The target was acyl-coenzyme A thioesterase 13 from Carex littledalei.

Target sequence (residues unprefixed): MREELNREQSLSEWAKEGRRWLEASSALGSKIATGGEEVLRALWKGEGGMFNALGLPDLLVSLVENGCARCTLRIPLHLTDENGNWHTGSIAAAIDDVCAAAIVSADGILKISVDFNLSYFSHAKFNEVVEMESRVVEKKGMLTAVVAEVRRKSTGELVAIGRQWMSASKGKKVANSRL

Starting antibody Fv (heavy chain H: and light chain L:, each numbered sequentially): VH: EVQLVESGGGLIQPGGSLRLSCVVSGFDINTFYMSWIRQAPGKGLEWVSVIRTISPNSYADSVKGRFTISRDSSQNTLYLQMNSLRAEDTAVYYCARGGGAFSAWGQGTLVTVSS VL: DIQMTQSPSPLSASVGDRVTITCQASQDIDDDLNWYQQKPGKAPKLLIHDADKLEAGVPSRFSGSGSGTDFTFTISSLQPEDIATYYCQQHDGDVRTFGGGTKVEIK

Co-folded model of the target and the binder:
Amino acid sequence: MREELNREQSLSEWAKEGRRWLEASSALGSKIATGGEEVLRALWKGEGGMFNALGLPDLLVSLVENGCARCTLRIPLHLTDENGNWHTGSIAAAIDDVCAAAIVSADGILKISVDFNLSYFSHAKFNEVVEMESRVVEKKGMLTAVVAEVRRKSTGELVAIGRQWMSASKGKKVANSRL
Amino acid sequence: EVQLVESGGGLIQPGGSLRLSCVVSGFDINTFYMSWIRQAPGKGLEWVSVIRTISPNSYADSVKGRFTISRDSSQNTLYLQMNSLRAEDTAVYYCARGGGAFSAWGQGTLVTVSS
Amino acid sequence: DIQMTQSPSPLSASVGDRVTITCQASQDIDDDLNWYQQKPGKAPKLLIHDADKLEAGVPSRFSGSGSGTDFTFTISSLQPEDIATYYCQQHDGDVRTFGGGTKVEIK
Repeated sequence: MREELNREQSLSEWAKEGRRWLEASSALGSKIATGGEEVLRALWKGEGGMFNALGLPDLLVSLVENGCARCTLRIPLHLTDENGNWHTGSIAAAIDDVCAAAIVSADGILKISVDFNLSYFSHAKFNEVVEMESRVVEKKGMLTAVVAEVRRKSTGELVAIGRQWMSASKGKKVANSRL
Repeated sequence: EVQLVESGGGLIQPGGSLRLSCVVSGFDINTFYMSWIRQAPGKGLEWVSVIRTISPNSYADSVKGRFTISRDSSQNTLYLQMNSLRAEDTAVYYCARGGGAFSAWGQGTLVTVSS
Repeated sequence: DIQMTQSPSPLSASVGDRVTITCQASQDIDDDLNWYQQKPGKAPKLLIHDADKLEAGVPSRFSGSGSGTDFTFTISSLQPEDIATYYCQQHDGDVRTFGGGTKVEIK
């Protein structure tokens, strides 16, 4: 009983940390979306760098626990290409973010991508709502495999699939590396 | 052409079990979310469950713990395993494509739970 | 669970009338609201998804509007074949919920 309770407490803390990680990333994306060039210049001068400009605004997180994550995104204008389609680079960043949350909820630590495979099936446009889901599917030593799917929220029609192998990142905690 | 055909309904006593099937043609059931919706005789519509591929499936509170949604991708078939059936589970059960908006429906199969 | 309240129920109207059905959510559901038509003995049919988006093949006399908590479904000119029960349904939360339905009848 004590051993099961301690493990249950650790998994609960990791689920909360995974959720906080997505919410922090989303808060940064919202800040970029509303602050424009000024916010981007401030982030570039700080520790955030250019990658943080791909942050996903206004994520609604419905699940982060036990190596699994689920959230929804209404696609903002600044993440679309000239045809109004959600940019393929932004889709890749979104999958990476959701995969990271799944890993944190399973392992309690942030990992970095060492292999990243993507397939795109359909376009999602400005103002459409997508649902993004990820799950840890395999662990081999320091490596963790995660799969993700992006689907239209209404029908579940497939937009993209991602697969990653990720490795432990030395010396970094979840909150410090993104903020 | 999209077709969804439910089967497996019938008369069952309270506490019994029943498995519904939905054979799908015209699309691959893995490329959309799939759901069960039910309608008690003379009553409105009630969503029952959605099956997902990555995260856990979702269930209405009224069936959680008693019903299990599943699929067989090789047979393009959706299932609903119904255990510990109650009189209030009496309804026509529809198979539907979608998880939020239900764009295609089967004809339904009647489940009657009665002593 | 998000409760959906439909009104009126039932509704009587004449052929050619403008028919309006309202649906109120117990909390803000953005535009995550769908409308269905169900004729006796038949499965429901999706008419409108996400508040105002008309499904392919659905006549243009059907329309929807609203966001947040208050939504409206309109038939601009009622036809005899539109006699049916109409349901709203939300998909904002994990649990999907339907309104109680509005039976549309001819006077």

All structures were computer models, and their binding effects were predicted rather than measured.

Step 1 was H:N30S/H:Y33G. H:Asn30 had hydrogen-bonded to Arg151 through its backbone. H:Tyr33 had hydrogen-bonded to Glu131 and Glu133, rested against Arg151 and Gly156, and paired its backbone with that of Thr155. Our calculations indicated that the swaps strongly disfavored complex formation. No reliable pose emerged. Removing the well-connected ring was a plausible cause, though the serine's share was unknown.

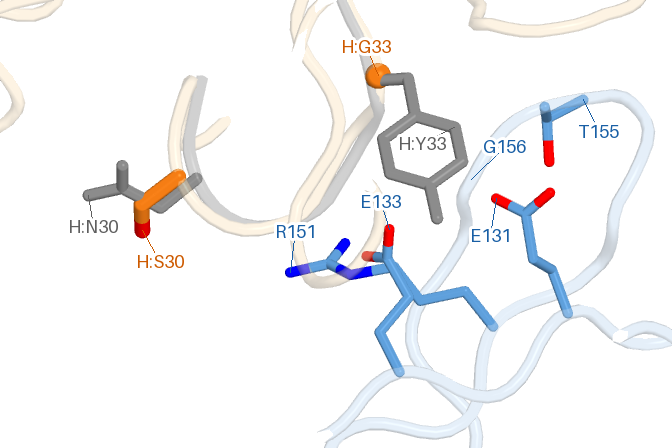
H:N30S/H:Y33G is overlaid on the earlier pose near Glu131, Glu133 and Arg151, with old side chains gray, new ones orange and target residues blue. In every panel, a dashed line is a polar contact in that particular model; the text counts only contacts that most of the models share.

Step 2 was H:S55N/H:G98V. H:Ser55 had hydrogen-bonded to Arg70 and Glu133, while H:Gly98 only grazed Ser154 and Thr155. In simulations of the complex, the variant was predicted to bind less favorably than the running best. The pose shifted: H:Asn55 bonded to Arg135 instead, H:Val98 made little contact, and H:Tyr33 traded Glu131 for Glu149. The lost hydroxyl may have helped hold the original alignment, but the added valine could also have disturbed it.

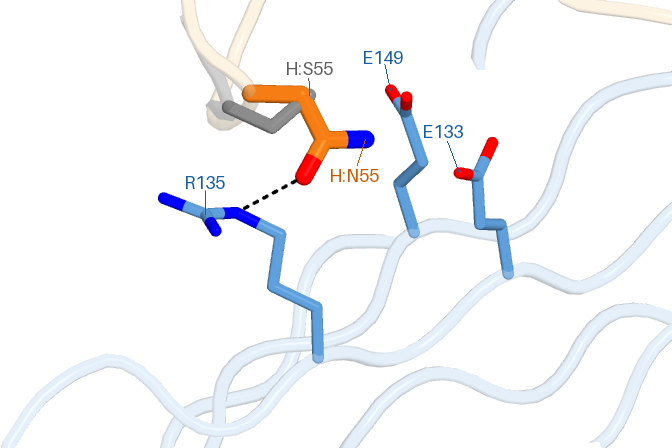
H:S55N is shown near Glu133, Arg135 and Glu149, with the old binder overlaid on the new pose.

Step 3 was H:G100R/L:D92Q. H:Gly100, in CDR-H3, had made a backbone-to-backbone hydrogen bond with Ser154, and L:Asp92 had brushed Lys153. I'd call the pair a heavy loser for predicted binding. The model could not place the antibody with confidence. Arginine may have crowded this close backbone approach, and both swaps made the surface facing Lys153 more positive.

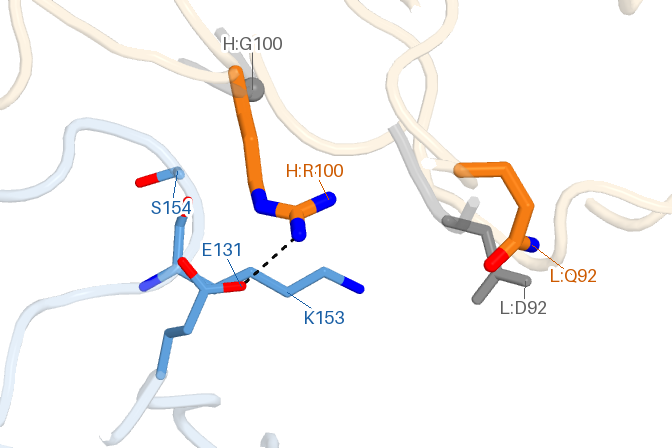
H:G100R/L:D92Q is shown with Glu131, Lys153 and Ser154.

Step 4, H:G100V/L:D31S, replaced the same glycine at Ser154 and an aspartate that had formed a salt bridge with Arg74. The swaps likely disfavored complex formation by a wide computed margin. Again there was no dependable pose. Valine is uncharged, so I suspected bulk or backbone restriction at H:100, without being able to exclude the loss of the salt bridge.

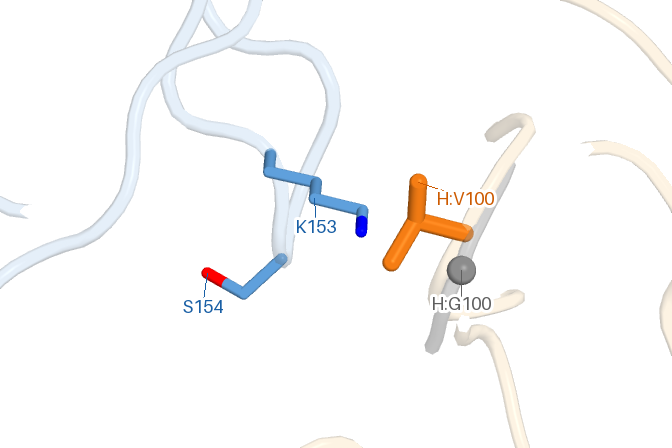
H:G100V is shown beside Lys153 and Ser154.

Step 5 was H:I54L/H:S55T, in CDR-H2. H:Ile54 had lain against Glu133, Ser134, Arg135 and Glu149, its backbone bonded to Arg135. H:Ser55 had bonded to Arg70 and Glu133. Our calculations indicated that the swaps favored complex formation, and the variant became the running best. H:Leu54 reached Val147 and Ala148. H:Thr55 kept the serine's bonds, added a backbone bond to Glu133 and packed against Leu63. The pair seemed to cover more nonpolar strand surface while preserving the polar contacts.

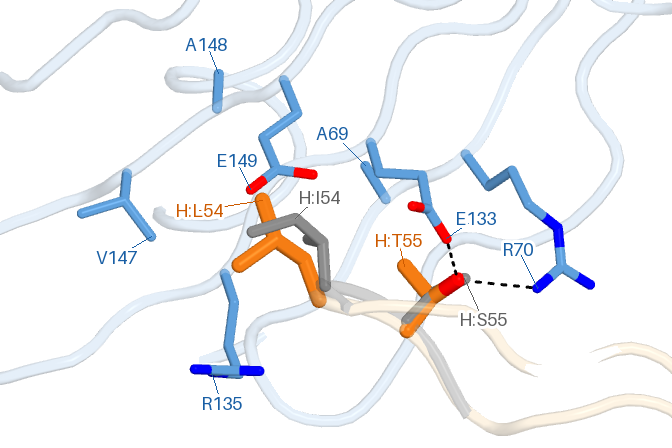
H:I54L/H:S55T is shown with Arg70, Glu133, Arg135, Val147 and Ala148.

Step 6 was H:T31H/H:T55V. H:Thr31 had paired its backbone with that of Leu158, and H:Thr55 had combined packing with hydrogen bonds to Arg70 and Glu133. The variant's modelled binding was less favorable than that of the running best. H:His31 retained the backbone bond. H:Val55 still touched Leu63 and Glu133 but lost the hydrogen bonds, and the H:Pro56 backbone let go of Arg70. Since valine resembles threonine in shape, the missing hydroxyl was the likelier cause.

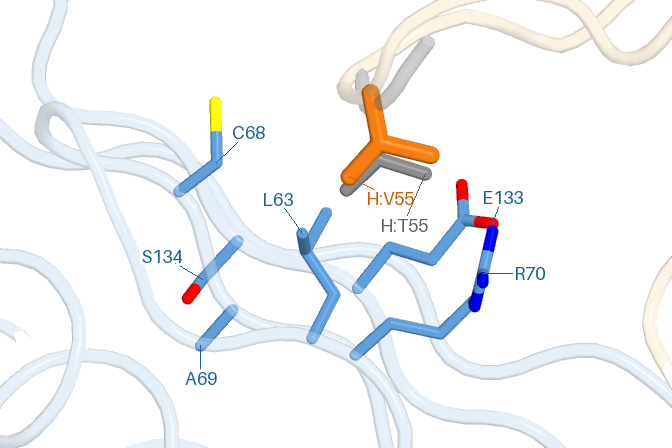
H:T55V is shown with Leu63, Arg70 and Glu133.

Step 7 was H:Y33L/H:T53S. H:Tyr33 had bonded to Glu131 and the Thr155 backbone while contacting Arg151 and Gly156. H:Thr53 had bonded to Glu149 and, through its backbone, to Arg135. I'd call the pair neutral for predicted binding, and it was not kept. H:Ser53 preserved those bonds. H:Leu33 gave up Glu131 but still covered Arg151 and Gly156, moving its backbone bond to Gly156. Together with step 1, this suggested that bulk at H:33 mattered more than the hydroxyl.

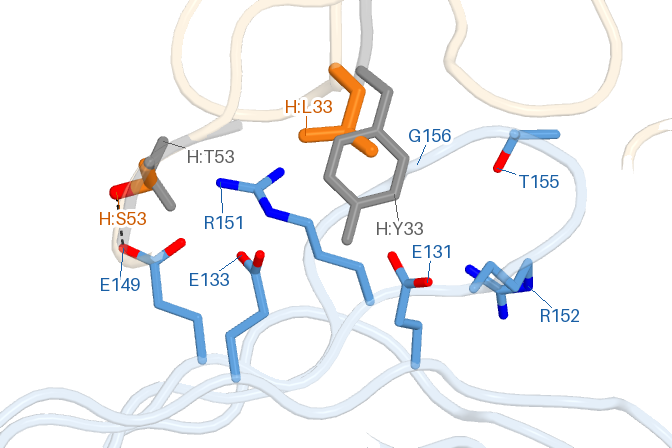
H:Y33L/H:T53S is shown with Glu131, Glu149, Arg151 and Gly156.

Step 8, L:D31T/L:D32W, replaced CDR-L1 aspartates that had formed salt bridges with Arg74 and Lys153, respectively. By the model, the swaps likely left complex formation about unaffected, so the running best stood. L:Thr31 had no stable partner, whereas L:Trp32 lay against Val129 and Lys153, and L:Asp50 gained a hydrogen bond to Ser154. The new contacts may have offset the lost charge pairs.

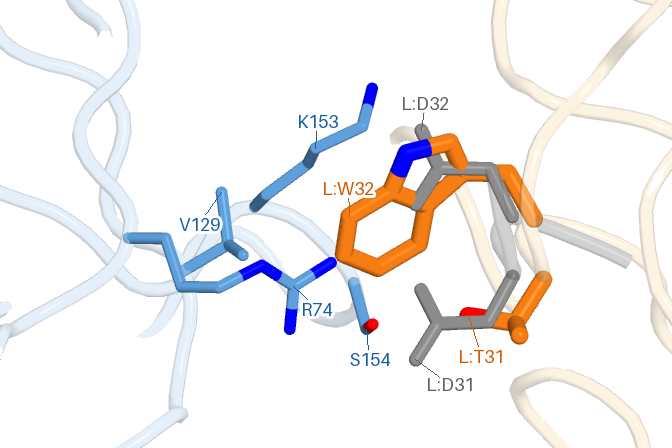
L:D31T/L:D32W is shown with Arg74, Val129, Lys153 and Ser154.

Step 9 was L:D32E/L:H91Y. L:Asp32 had formed the salt bridge with Lys153, and L:His91 had hydrogen-bonded to that lysine and touched Ser154. Our calculations indicated that the swaps favored complex formation, and this became the running best. L:Glu32 kept the bridge and added packing. L:Tyr91 lost the histidine's side-chain bond but kept the backbone one and lay against Lys153 and Ser154. H:Tyr33 and the L:Asp92 backbone also engaged Lys153. Enclosing the lysine's hydrocarbon stem while pairing its charge probably helped, though neither swap was tested alone.

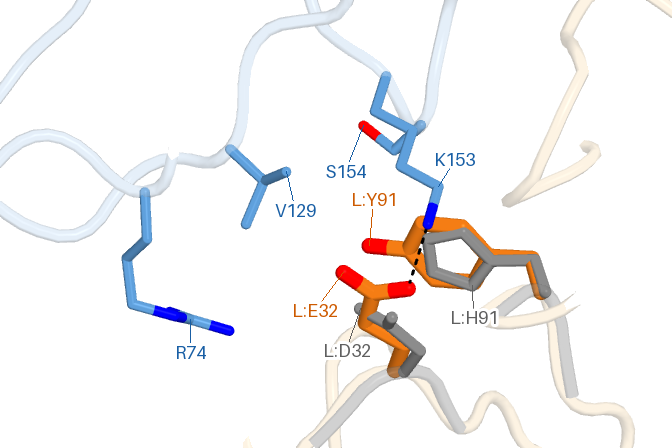
L:D32E/L:H91Y is shown with Val129, Lys153 and Ser154.

Step 10 was H:R52G/H:A101E. H:Arg52 had formed a salt bridge with Glu131 and packed against Glu133 and the like-charged Arg70. H:Ala101 had paired its backbone with that of Ser154. In simulations, the variant was predicted to bind less favorably than the running best. H:Gly52 made almost no contact, and H:Thr53 lost its hold on Glu149. H:Glu101 kept the backbone bond and packed on Ser154 and Thr155. I inferred that the arginine had been useful despite its positive neighbor.

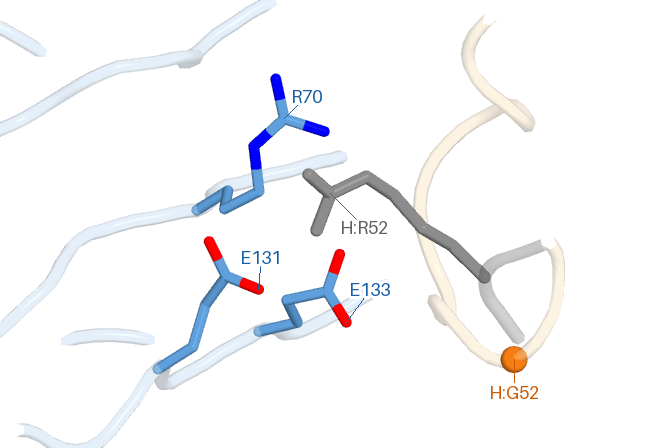
H:R52G is shown with Arg70, Glu131 and Glu133.

Step 11 was H:L54K/H:G100H. H:Leu54 had covered the strands at Glu133 to Arg135 and Val147 to Glu149, and H:Gly100 had bonded to the Ser154 backbone. I'd call this a major loser for predicted binding. No trustworthy complex was obtained. Lysine would have brought charge onto Val147 and close to Arg135, and histidine would have added a ring beside Ser154. Either might have sufficed.

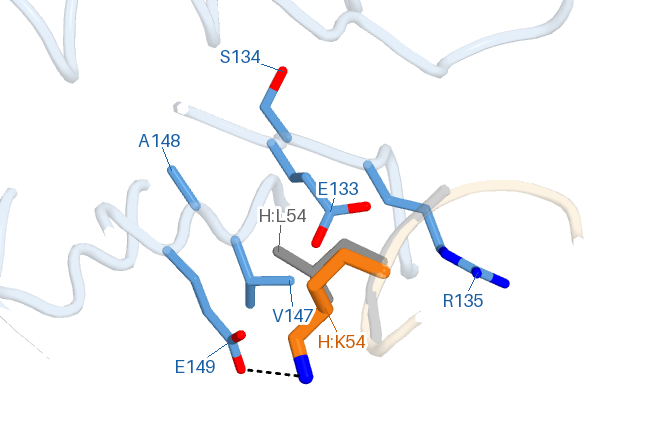
H:L54K is shown with Glu133, Arg135, Val147 and Glu149.

Step 12, H:N30D/H:A101N, changed residues whose backbones had bonded to Arg151 and Ser154, respectively. The swaps likely made little difference to computed complex formation and were set aside. Both bonds survived and H:Asn101 packed on Ser154, although H:Thr31 lost its bond to Leu158. H:Asp30 formed no salt bridge with Arg151. These positions seemed to contribute mainly through their backbones.

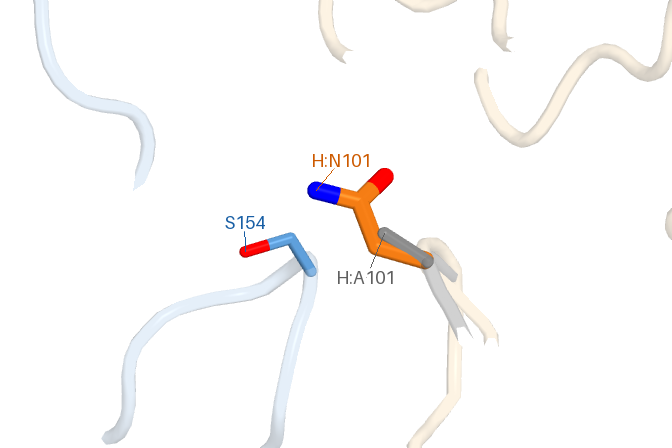
H:A101N is shown beside Ser154.

Step 13 was H:F32L/H:G100K. H:Phe32 had rested on Thr155 and Glu157, and H:Gly100 had bonded to the Ser154 backbone. Our calculations indicated that the swaps sharply disfavored complex formation. The pose was too uncertain to read contacts from. The result fitted a lack of room at H:100, so it said little about the need for an aromatic ring at H:32.

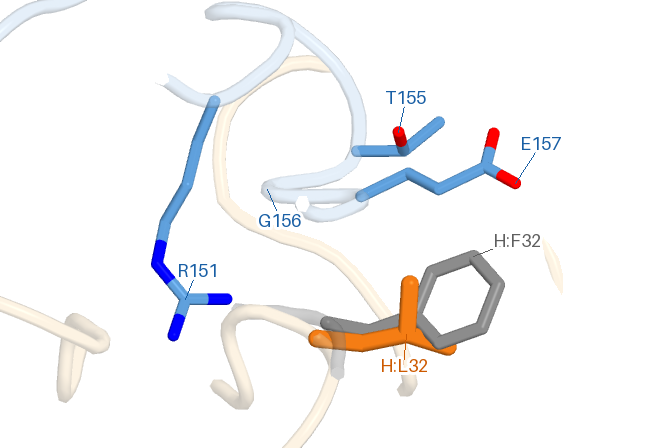
H:F32L is overlaid on the earlier pose near Arg151, Thr155 and Glu157.

Step 14 was H:G100S/L:E32M. The glycine had bonded to the Ser154 backbone, and L:Glu32 had paired with and packed against Lys153. In simulations, the variant was predicted to bind far less favorably than the running best. H:Ser100 lost the Ser154 bond and instead bonded to the Lys153 backbone, while L:Met32 left the lysine for Val129. CDR-H1 lost contacts with Thr155 and Leu158. Even a small side chain at H:100 may have misaligned the loops, with the lost Lys153 contacts possibly adding to the cost.

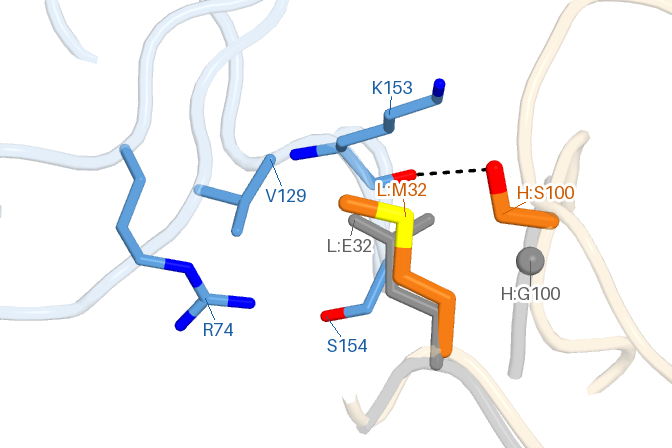
H:G100S/L:E32M is shown with Val129, Lys153 and Ser154.

Step 15 was H:A101S/L:E32W. H:Ala101 had bonded to the Ser154 backbone, and L:Glu32 had held Lys153. I'd call the pair neutral for predicted binding, leaving the running best unchanged. H:Ser101 kept the backbone bond. L:Trp32 spread over Leu60, Thr72, Val129 and Lys153, while the L:Tyr91 backbone released the lysine. As in step 8, broad packing appeared to stand in for a salt bridge.

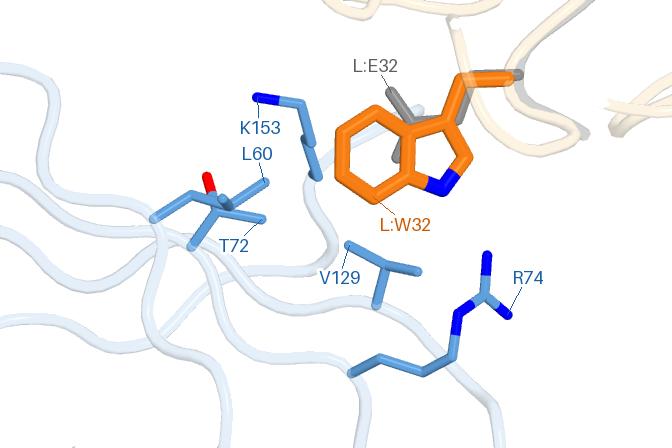
L:E32W is shown with Leu60, Thr72, Val129 and Lys153.

Step 16 was H:T53N/L:D31A. H:Thr53 had bonded to Arg135 through its backbone and to Glu149 through its side chain, and L:Asp31 had paired with Arg74. The swaps likely left computed complex formation much the same and were not carried forward. H:Asn53 reproduced the threonine's contacts, while L:Ala31 only skimmed Arg74. That bridge seemed dispensable, perhaps because L:Asp30 also paired with the arginine.

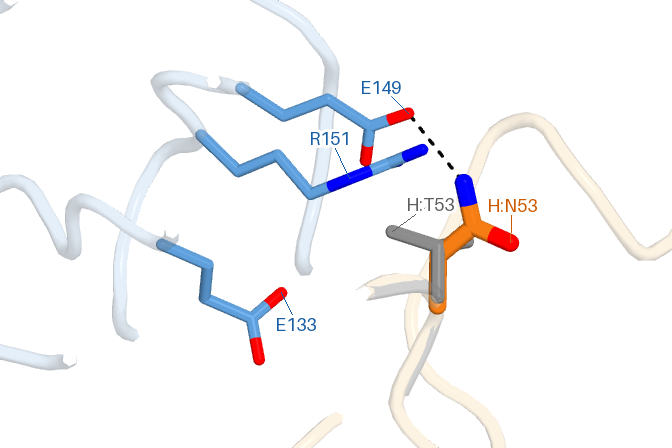
H:T53N is shown with Glu133, Glu149 and Arg151.

The overall best came from step 9 and carried H:I54L/H:S55T/L:D32E/L:H91Y. It had a confidently modelled interface and was predicted to bind far better than the start.

Final sequence: VH: EVQLVESGGGLIQPGGSLRLSCVVSGFDINTFYMSWIRQAPGKGLEWVSVIRTLTPNSYADSVKGRFTISRDSSQNTLYLQMNSLRAEDTAVYYCARGGGAFSAWGQGTLVTVSS VL: DIQMTQSPSPLSASVGDRVTITCQASQDIDDELNWYQQKPGKAPKLLIHDADKLEAGVPSRFSGSGSGTDFTFTISSLQPEDIATYYCQQYDGDVRTFGGGTKVEIK

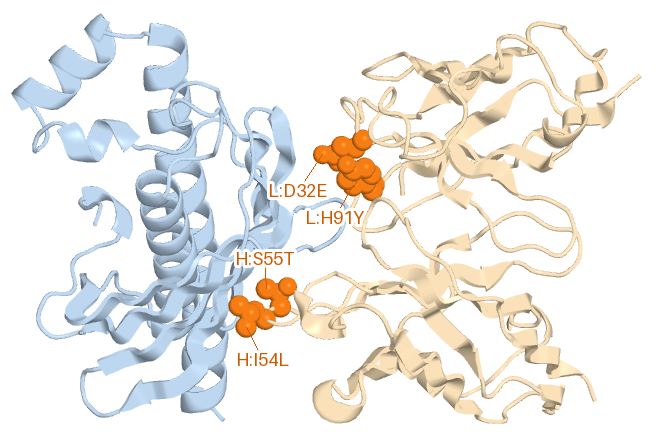
The final complex is shown with the target pale blue, the binder pale orange and the side chains differing from the start as orange spheres.

On the target's strands, the predictions favored leucine at H:54 reaching Val147 and Ala148, together with threonine at H:55, whose hydroxyl met Arg70 and Glu133 while it packed on Leu63. They also favored keeping H:Arg52 opposite Glu131, a small hydrogen-bonding side chain at H:53 for Glu149, and a bulky one at H:33 over Arg151.

At the loop from Lys153 to Leu158, they favored backbone pairing and a well-enclosed lysine, with L:Glu32 and L:Tyr91 together. Tryptophan was tolerated at L:32, and H:30, H:101 and L:31 accepted some variation.

The clearest thing to avoid was a side chain at H:100: every variant lacking that glycine fared far worse in the predictions, although each carried a second swap. Glycine at H:33 or H:52, lysine at H:54 and loss of the H:55 hydroxyl also appeared only in disfavored pairs.